The target is the anti-sigma factor antagonist from Sphaerisporangium.

Target sequence: MVYPARETGLEIQQRHVGACTVVEIAGELDMYAVPRLRATLDLALKARRPPCLVLDLGRAAFCDSLGLGLLVSTLNRVREAGGRLALVVGPGMISRLLAITNLDHHFETYATCEEAVAVVEAA

Starting minibinder sequence: DEERVERARARYERNVAIIEAENRNGDFESPEIAHLALLLAKGDLLVVLYEEGEEPDPEIDAAIAEAQRGIDAYFAQ

A model of the two together, with the target as the first chain:
């Protein structure tokens, strides 16, 4: 079975800051967004070893269980490659979801992209 | 807000169906990730139920603790 592929208000942008890849997500990270974000992350993970990855969710309005599953899968892949992954999460629904599920204990989370990049690039 | 709860329950049911179908077809990264996704789907619903509850609800609190335990156990492996 393949996810329905459609783009509704979803924006994914990628940029490089030093050795880190920053992937910025705006809109909803749900079943419609997951295939496109997965493809972006697959390329980012192959482009540098070890990967230095920042997922900026500061403009993401929503993230459901499928989105969170992708984040966990990405964390596993980054760790297997000896890299580092940080999340940028503002106050809101995503922050509360991470807290209630204990995922905030397992991800490195930061309030701003500047903070996240500074930490994950320090090697 | 009862409408927010209704939307969250519908989303939960839809996401569980997707996760189970993809796991059954071998389309999920692994059965362990599919199981984690099911716990996260429950967590998504629990956030809404917890925030929309007028009083503490022991069944919701217990369900949250169960989801947290499952997720922590996943990462402890």
């Amino acid at each position: 079975m393949v996810y329905p592929a459609r783009e509704t208000g979803l924006e994914i942008q990628q940029r490089h800051v030093g050795a880190c890849t920053v992937v910025e997500i705006a809109g909803e990270l749900d079943m419609y967004a997951v295939p496109r974000l997965r493809a972006t992350l697959d390329l980012a993970l192959k482009a540098r070893r070890p990967p230095c990855l920042v997922l900026d969710l500061g403009r993401a309005a929503f993230c459901d269980s499928l989105g969170l599953g992708l984040l966990v899968s990405t964390l596993n892949r980054v760790r297997e490659a000896g890299g580092r992954l940080a999340l940028v999460v503002g106050p809101g629904m995503i922050s509360r979801l991470l807290a209630i599920t204990n995922l905030d204990h397992h991800f490195e989370t930061y309030a701003t992209c500047e903070e996240a990049v500074a930490v994950v690039e320090a090697a | 807000d009862e409408e927010r709860v209704e939307r969250a329950r519908a989303r939960y049911e839809r996401n569980v169906a997707i996760i189970e179908a993809e796991n059954r077809n071998g389309d999920f990264e692994s059965p362990e990730i599919a199981h984690l996704a099911l716990l996260l789907a429950k967590g998504d619903l629990l956030v809404v139920l917890y925030e929309e509850g007028e009083e503490p609800d022991p069944e919701i609190d217990a369900a949250i603790a169960e989801a947290q335990r499952g997720i922590d156990a996943y990462f402890a492996q």

All structures and binding changes described here come from computation, not from experiment.

## Design 1

The starting binder is the first template, the design on which substitutions are made. Its Asn15, in helix 1, hydrogen-bonds to target Asp64 and Ser65 and touches Leu66. What does Asn15 to Gln do?

Prediction: The design ranks worse. Gln15 still bonds to Ser65, but leaves Leu66 and only rests against Asp64. The longer side chain probably places its amide less well.

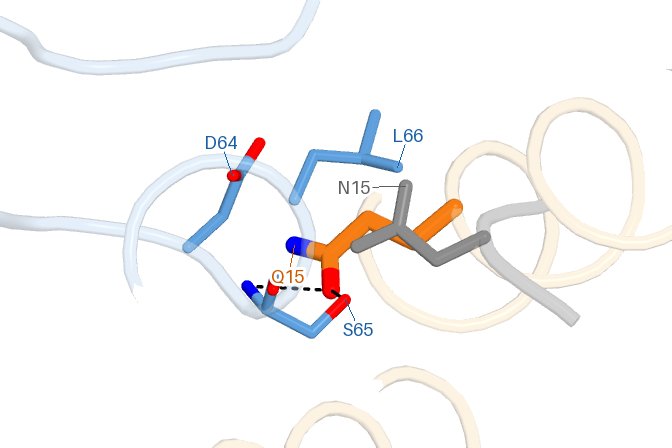
Asn15 to Gln, with the old side chain gray, the new one orange, and target Asp64, Ser65 and Leu66 blue. Throughout, dashed lines are the polar contacts of just the one model drawn; the discussion ignores those that don't recur across predictions.

## Design 2

Binder Arg11, in helix 1, lies against target Phe62, while binder Phe75, in helix 3, meets target Val72, Leu103 and His106. What follows from Arg11 to Lys with Phe75 to Val?

Prediction: Binding is far less likely, by the model. No reliable pose emerges, so contacts cannot explain why. Losing the aromatic ring may be costly, but neither substitution is tested alone.

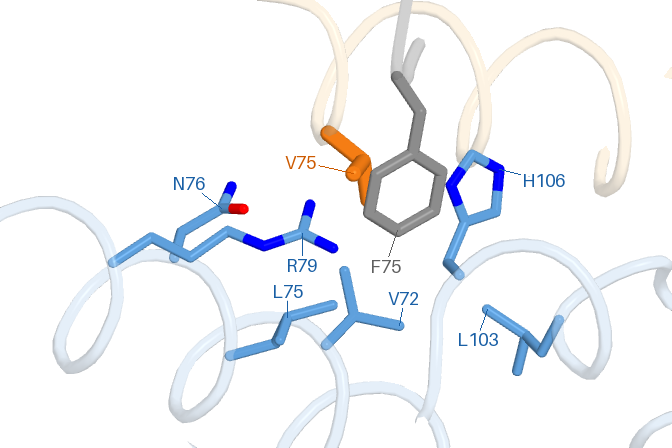
Phe75 to Val, beside target Val72, Leu75, Leu103 and His106.

## Design 3

In binder helix 2, Leu40 contacts target Ser65, Leu68, Thr101 and Leu103, and Glu51 forms a salt bridge with target Arg96. How does Leu40 to Arg with Glu51 to Ser fare?

Prediction: It ranks far worse and cannot be placed on the target with confidence. Burying a charge among nonpolar groups and removing a salt bridge could both contribute.

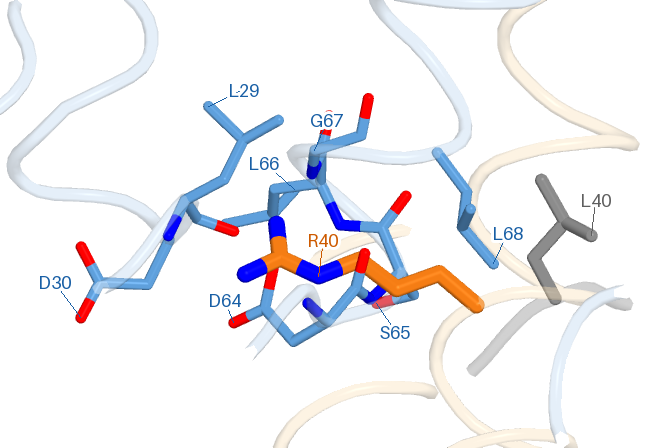
Leu40 to Arg, laid onto the template's pose near target Asp64, Ser65, Leu66 and Leu68.

## Design 4

Also in binder helix 2, Ala41 grazes target Ser65, and Val47 sits against target Met93, Leu97 and Ile100. What is the effect of Ala41 to Thr with Val47 to Trp?

Prediction: The predicted effect is negative. Thr41 gains a hydrogen bond to Ser65, but Trp47 retains only Ile100. The indole may be too bulky for this patch, though the threonine could share the blame.

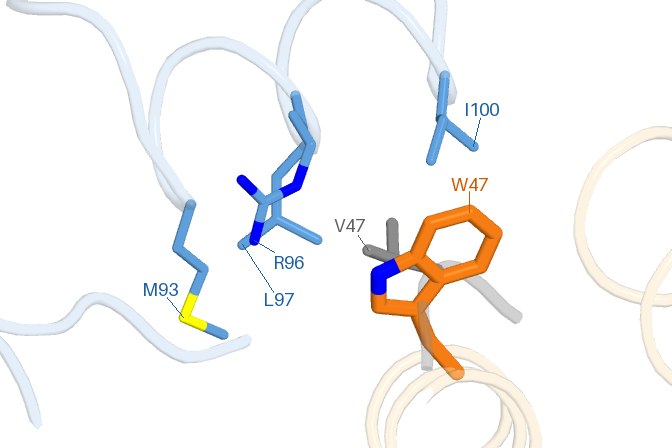
Val47 to Trp, with target Met93, Arg96, Leu97 and Ile100.

## Design 5

Binder Ile71, in helix 3, touches target Thr101 and Leu103. What happens with Ile71 to Val?

Prediction: Predicted affinity increases, and this design becomes the template. Val71 keeps Leu103 and trades Thr101 for target Asn102, while other contacts shift across the interface. The smaller side chain may let the helix settle more comfortably.

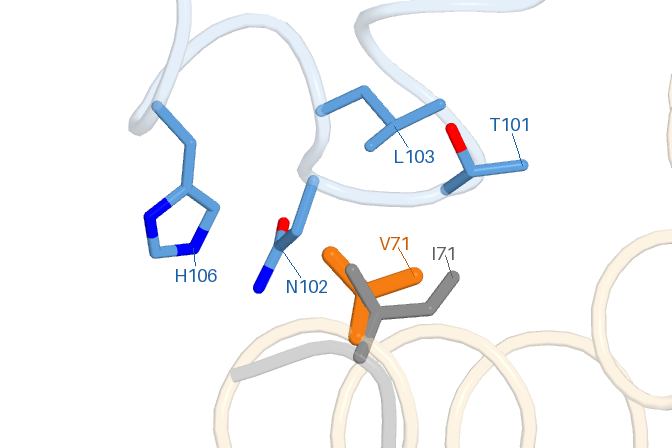
Ile71 to Val, near target Thr101, Asn102 and Leu103.

## Design 6

Binder Ile33, in helix 2, lies over target Gly69. How does Ile33 to Leu compare?

Prediction: It ranks about the same, so the template keeps Ile33. Leu33 reaches target Val72 and Ser73 instead, apparently exchanging one modest contact area for another.

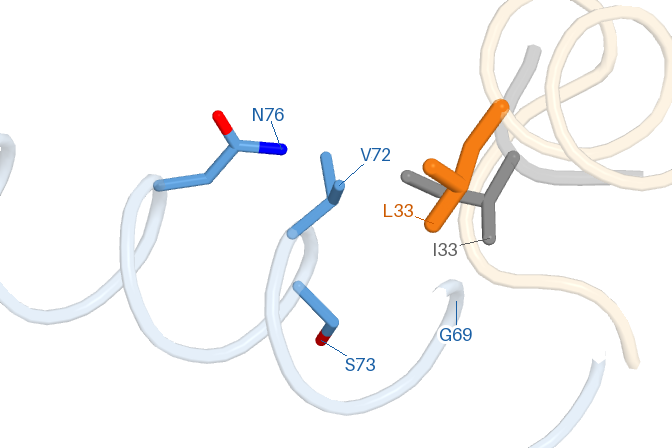
Ile33 to Leu, beside target Gly69, Val72 and Ser73.

## Design 7

In the template, binder Val47 contacts target Met93, Arg96, Leu97 and Ile100. What does Val47 to Leu do?

Prediction: The substitution is expected to help, and it joins Val71 in the template. Leu47 has the same partners, so its extra carbon probably fills this largely hydrophobic patch more fully.

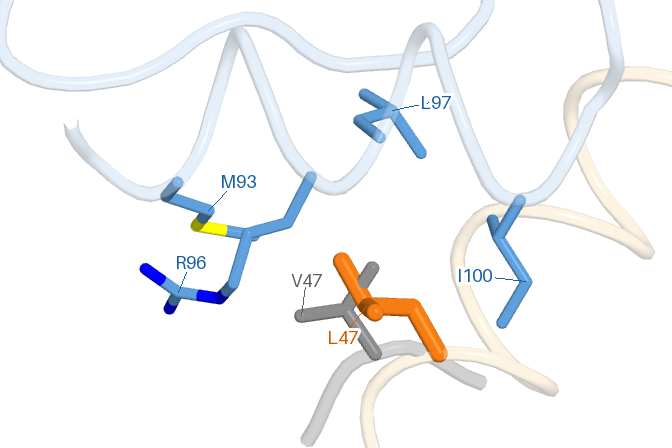
Val47 to Leu, among target Met93, Arg96, Leu97 and Ile100.

## Design 8

Binder Gln68, in helix 3, hydrogen-bonds to the backbone of target Ile100 and lies along Ile100, Thr101 and Asn102. What comes of Gln68 to Ser?

Prediction: Predicted affinity decreases. Ser68 preserves the backbone bond but otherwise touches only Asn102, suggesting that the surface covered by a long side chain matters.

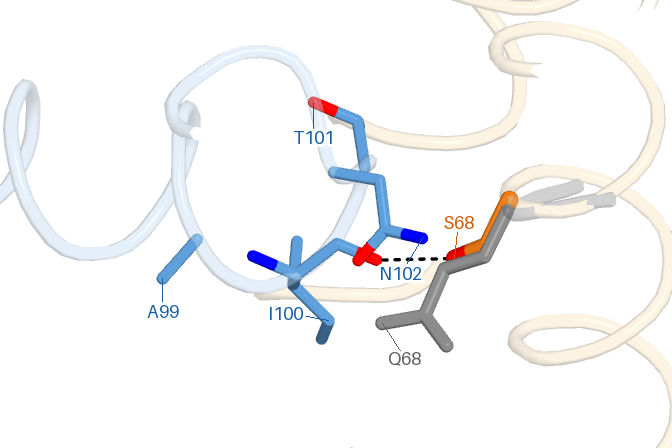
Gln68 to Ser, with target Ile100, Thr101 and Asn102.

## Design 9

Binder Val71 touches target Leu103, and its neighbour Asp72 hydrogen-bonds to target Asn102 and His106. How does Val71 to Tyr with Asp72 to Gln rank?

Prediction: It ranks far worse than the template. Tyr71 contacts target Val72 and Leu103, while Gln72 loses the hydrogen bonds and merely brushes His106. Crowding by the ring and the missing bonds are both plausible causes.

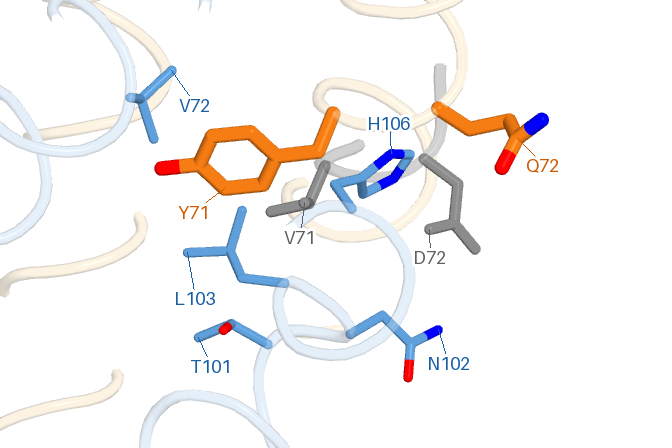
Val71 to Tyr and Asp72 to Gln, near target Val72, Asn102, Leu103 and His106.

## Design 10

Binder Gln68 spans target Ile100, Thr101 and Asn102 and bonds to the Ile100 backbone. What about Gln68 to Lys?

Prediction: The predicted effect is roughly neutral, and Gln68 stays. Lys68 loses the hydrogen bond but covers the same residues. Taken with the serine result, this suggests that reach matters more here than the bond.

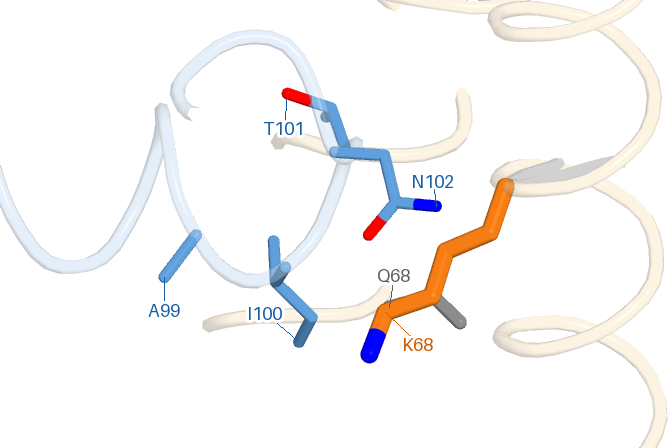
Gln68 to Lys, beside target Ile100, Thr101 and Asn102.

## Design 11

The ring of binder Phe75 sits among target Val72, Leu75, Leu103 and His106. What does Phe75 to Tyr change?

Prediction: Predicted affinity is essentially unchanged, and the template keeps Phe75. Tyr75 holds only target Leu75 and His106, while binder Arg14 gains a salt bridge to target Asp64. Gains and losses may balance.

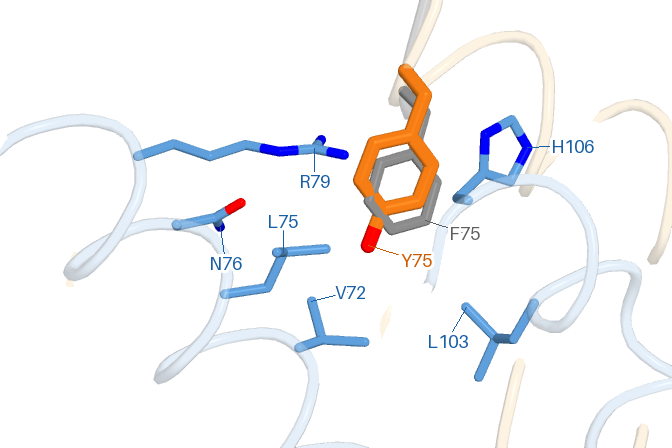
Phe75 to Tyr, with target Val72, Leu75, Leu103 and His106.

## Design 12

Binder Val71 rests against target Leu103. What is the effect of Val71 to Leu?

Prediction: Predicted affinity decreases sharply. Leu71 still touches Leu103, but binder Leu36, Leu40 and Glu51 lose packing against target Val72, Leu103 and Arg96, respectively. A longer side chain in this seemingly tight spot may push helix 2 out of place.

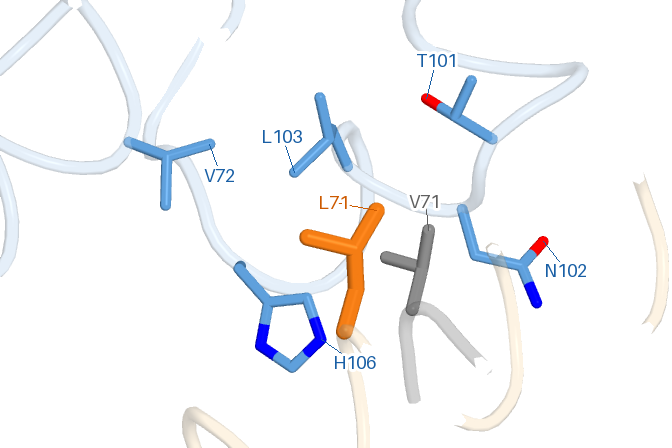
Val71 to Leu, near target Val72, Thr101 and Leu103.

## Design 13

Binder Ala37, in helix 2, just reaches target Ser65, and binder Asp72 bonds to target Asn102 and His106. What follows from Ala37 to Leu with Asp72 to Gln?

Prediction: The pair is expected to hurt. Leu37 meets target Gly69, but Gln72 has no lasting contact, and binder Leu40 loses target Ser65 and Leu68. Either the lost hydrogen bonds or the disturbed packing could be responsible.

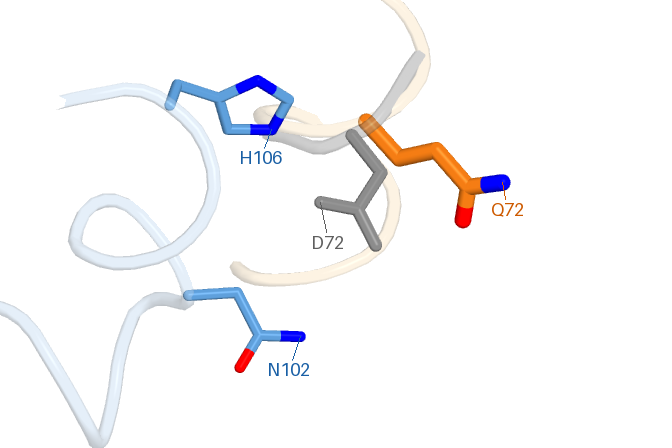
Asp72 to Gln, beside target Asn102 and His106.

## Design 14

Binder Leu47 lies against target Met93, Arg96, Leu97 and Ile100. How does Leu47 to Asp fare?

Prediction: By the model, this design is much less likely to bind. Asp47 forms a salt bridge with Arg96 and keeps Ile100, but gives up Met93 and Leu97. The ion pair probably cannot repay the lost packing and the cost of stripping water from a carboxylate.

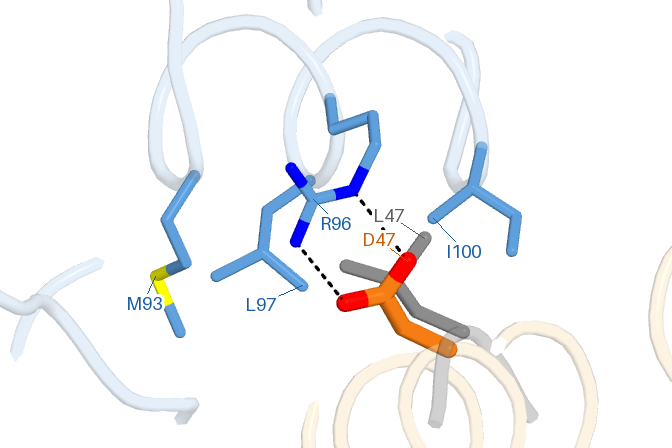
Leu47 to Asp, with target Met93, Arg96, Leu97 and Ile100.

## Design 15

Binder Gln68 runs alongside target Ile100, Thr101 and Asn102. What happens with Gln68 to Val?

Prediction: The predicted effect is strongly negative. Val68 touches Thr101 and Asn102 but loses both the packing and the backbone bond at Ile100. Serine and lysine each keep one of these, which may explain why valine costs more.

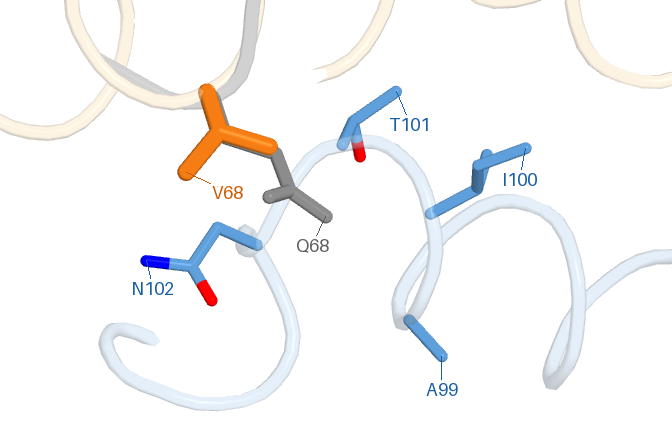
Gln68 to Val, near target Ile100, Thr101 and Asn102.

## Design 16

Binder Leu40 nestles among target Ser65, Leu68, Thr101 and Leu103. What does Leu40 to Ala do?

Prediction: The design ranks worse. Ala40 reaches only Leu68, and binder Tyr74 and Phe75 both lose target Val72. A lone methyl group probably leaves a gap in the interface.

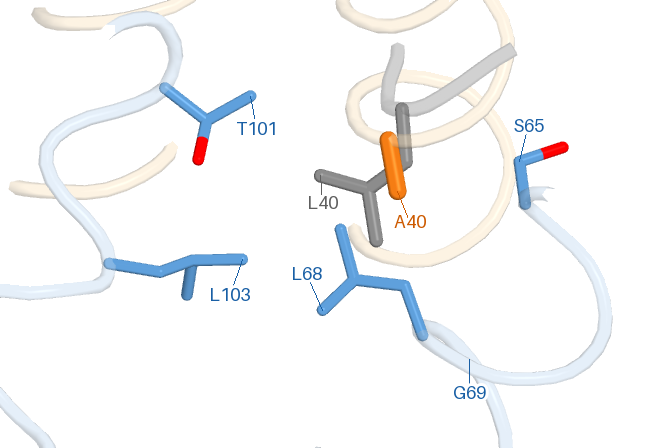
Leu40 to Ala, among target Ser65, Leu68, Thr101 and Leu103.

## Design 17

Neither Asp1, at the binder's amino terminus, nor Ala67, in its helix 3, contacts the target consistently. What comes of Asp1 to Ser with Ala67 to Val?

Prediction: The design ranks better, and both substitutions enter the template. Val67 now meets target Thr101, while Ser1 still has no stable partner. The added packing is the likelier cause, although neither substitution is isolated.

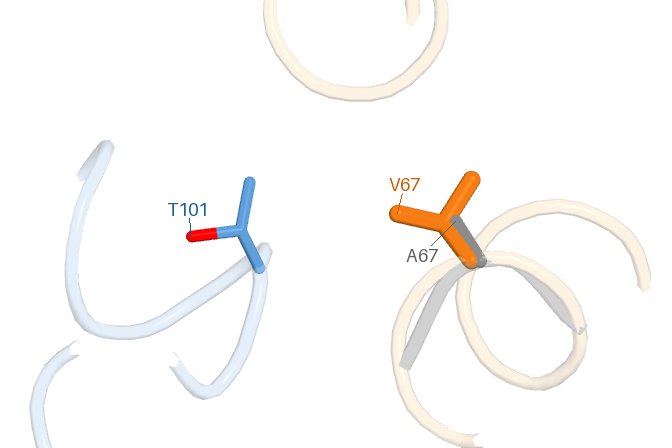
Ala67 to Val, beside target Thr101.

## Design 18

Binder Asn15 bonds to target Asp64 and Ser65 and touches Leu66, while binder Leu47 covers target Met93, Arg96, Leu97 and Ile100. How does Asn15 to Thr with Leu47 to Tyr compare?

Prediction: A large decrease in affinity is predicted. Thr15 keeps only Leu66, and Tyr47 gains a hydrogen bond to Arg96 but loses Leu97. The missing bonds at position 15 and an ill-fitting ring at 47 may both count.

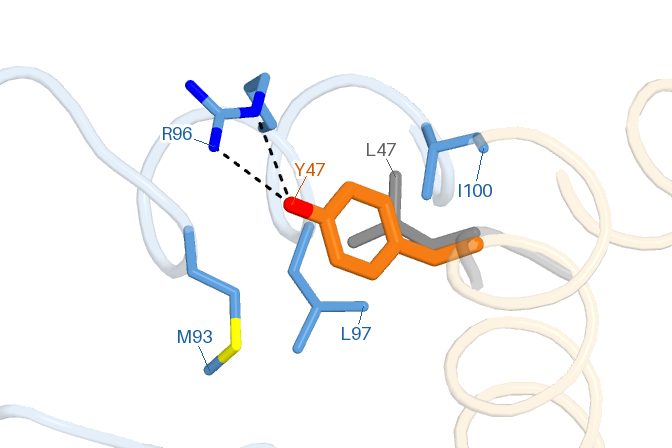
Leu47 to Tyr, with target Met93, Arg96, Leu97 and Ile100.

## The overall best

Design 17 ranks best, far above the start, and its modelled interface is confident. It carries Asp1 to Ser, Val47 to Leu, Ala67 to Val and Ile71 to Val.

Final sequence: SEERVERARARYERNVAIIEAENRNGDFESPEIAHLALLLAKGDLLLVLYEEGEEPDPEIDAAIAEVQRGVDAYFAQ

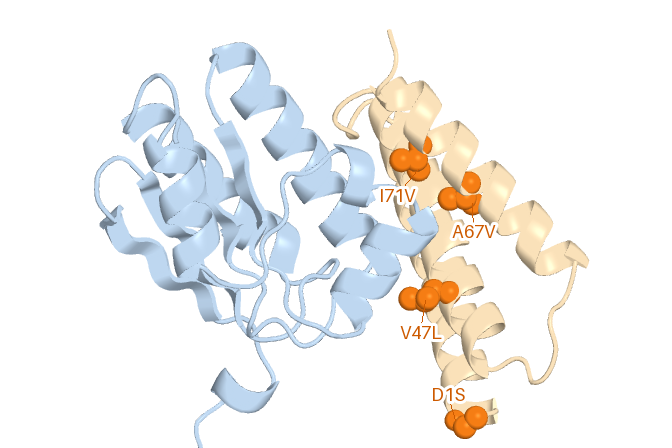
The final complex, with the target pale blue, the binder pale orange and the side chains that differ from the start as orange spheres.

## What this target wants

The predictions favor hydrophobic side chains of closely matched size. On the binder, that means leucine at 40 against target Leu68 and Leu103, leucine at 47 against target Met93, Leu97 and Ile100, and a compact valine at 71 beside target Leu103. Valine at 67 probably adds useful packing, and either phenylalanine or tyrosine serves at 75.

Around this core, they favor a long side chain at binder position 68, glutamine or lysine, that reaches target Ile100, and asparagine at 15 to bond with target Asp64 and Ser65. Binder Asp72, facing target Asn102 and His106, and binder Glu51, facing target Arg96, also look worth keeping, though the evidence comes only from paired substitutions.

The predictions argue against alanine at binder position 40, aspartate at 47, short side chains at 68, leucine at 71 and glutamine at 15. Paired substitutions also cast doubt on arginine at 40, aromatic rings at 47 or 71, and valine at 75. A new salt bridge or hydrogen bond is not expected to make up for a poorer hydrophobic fit.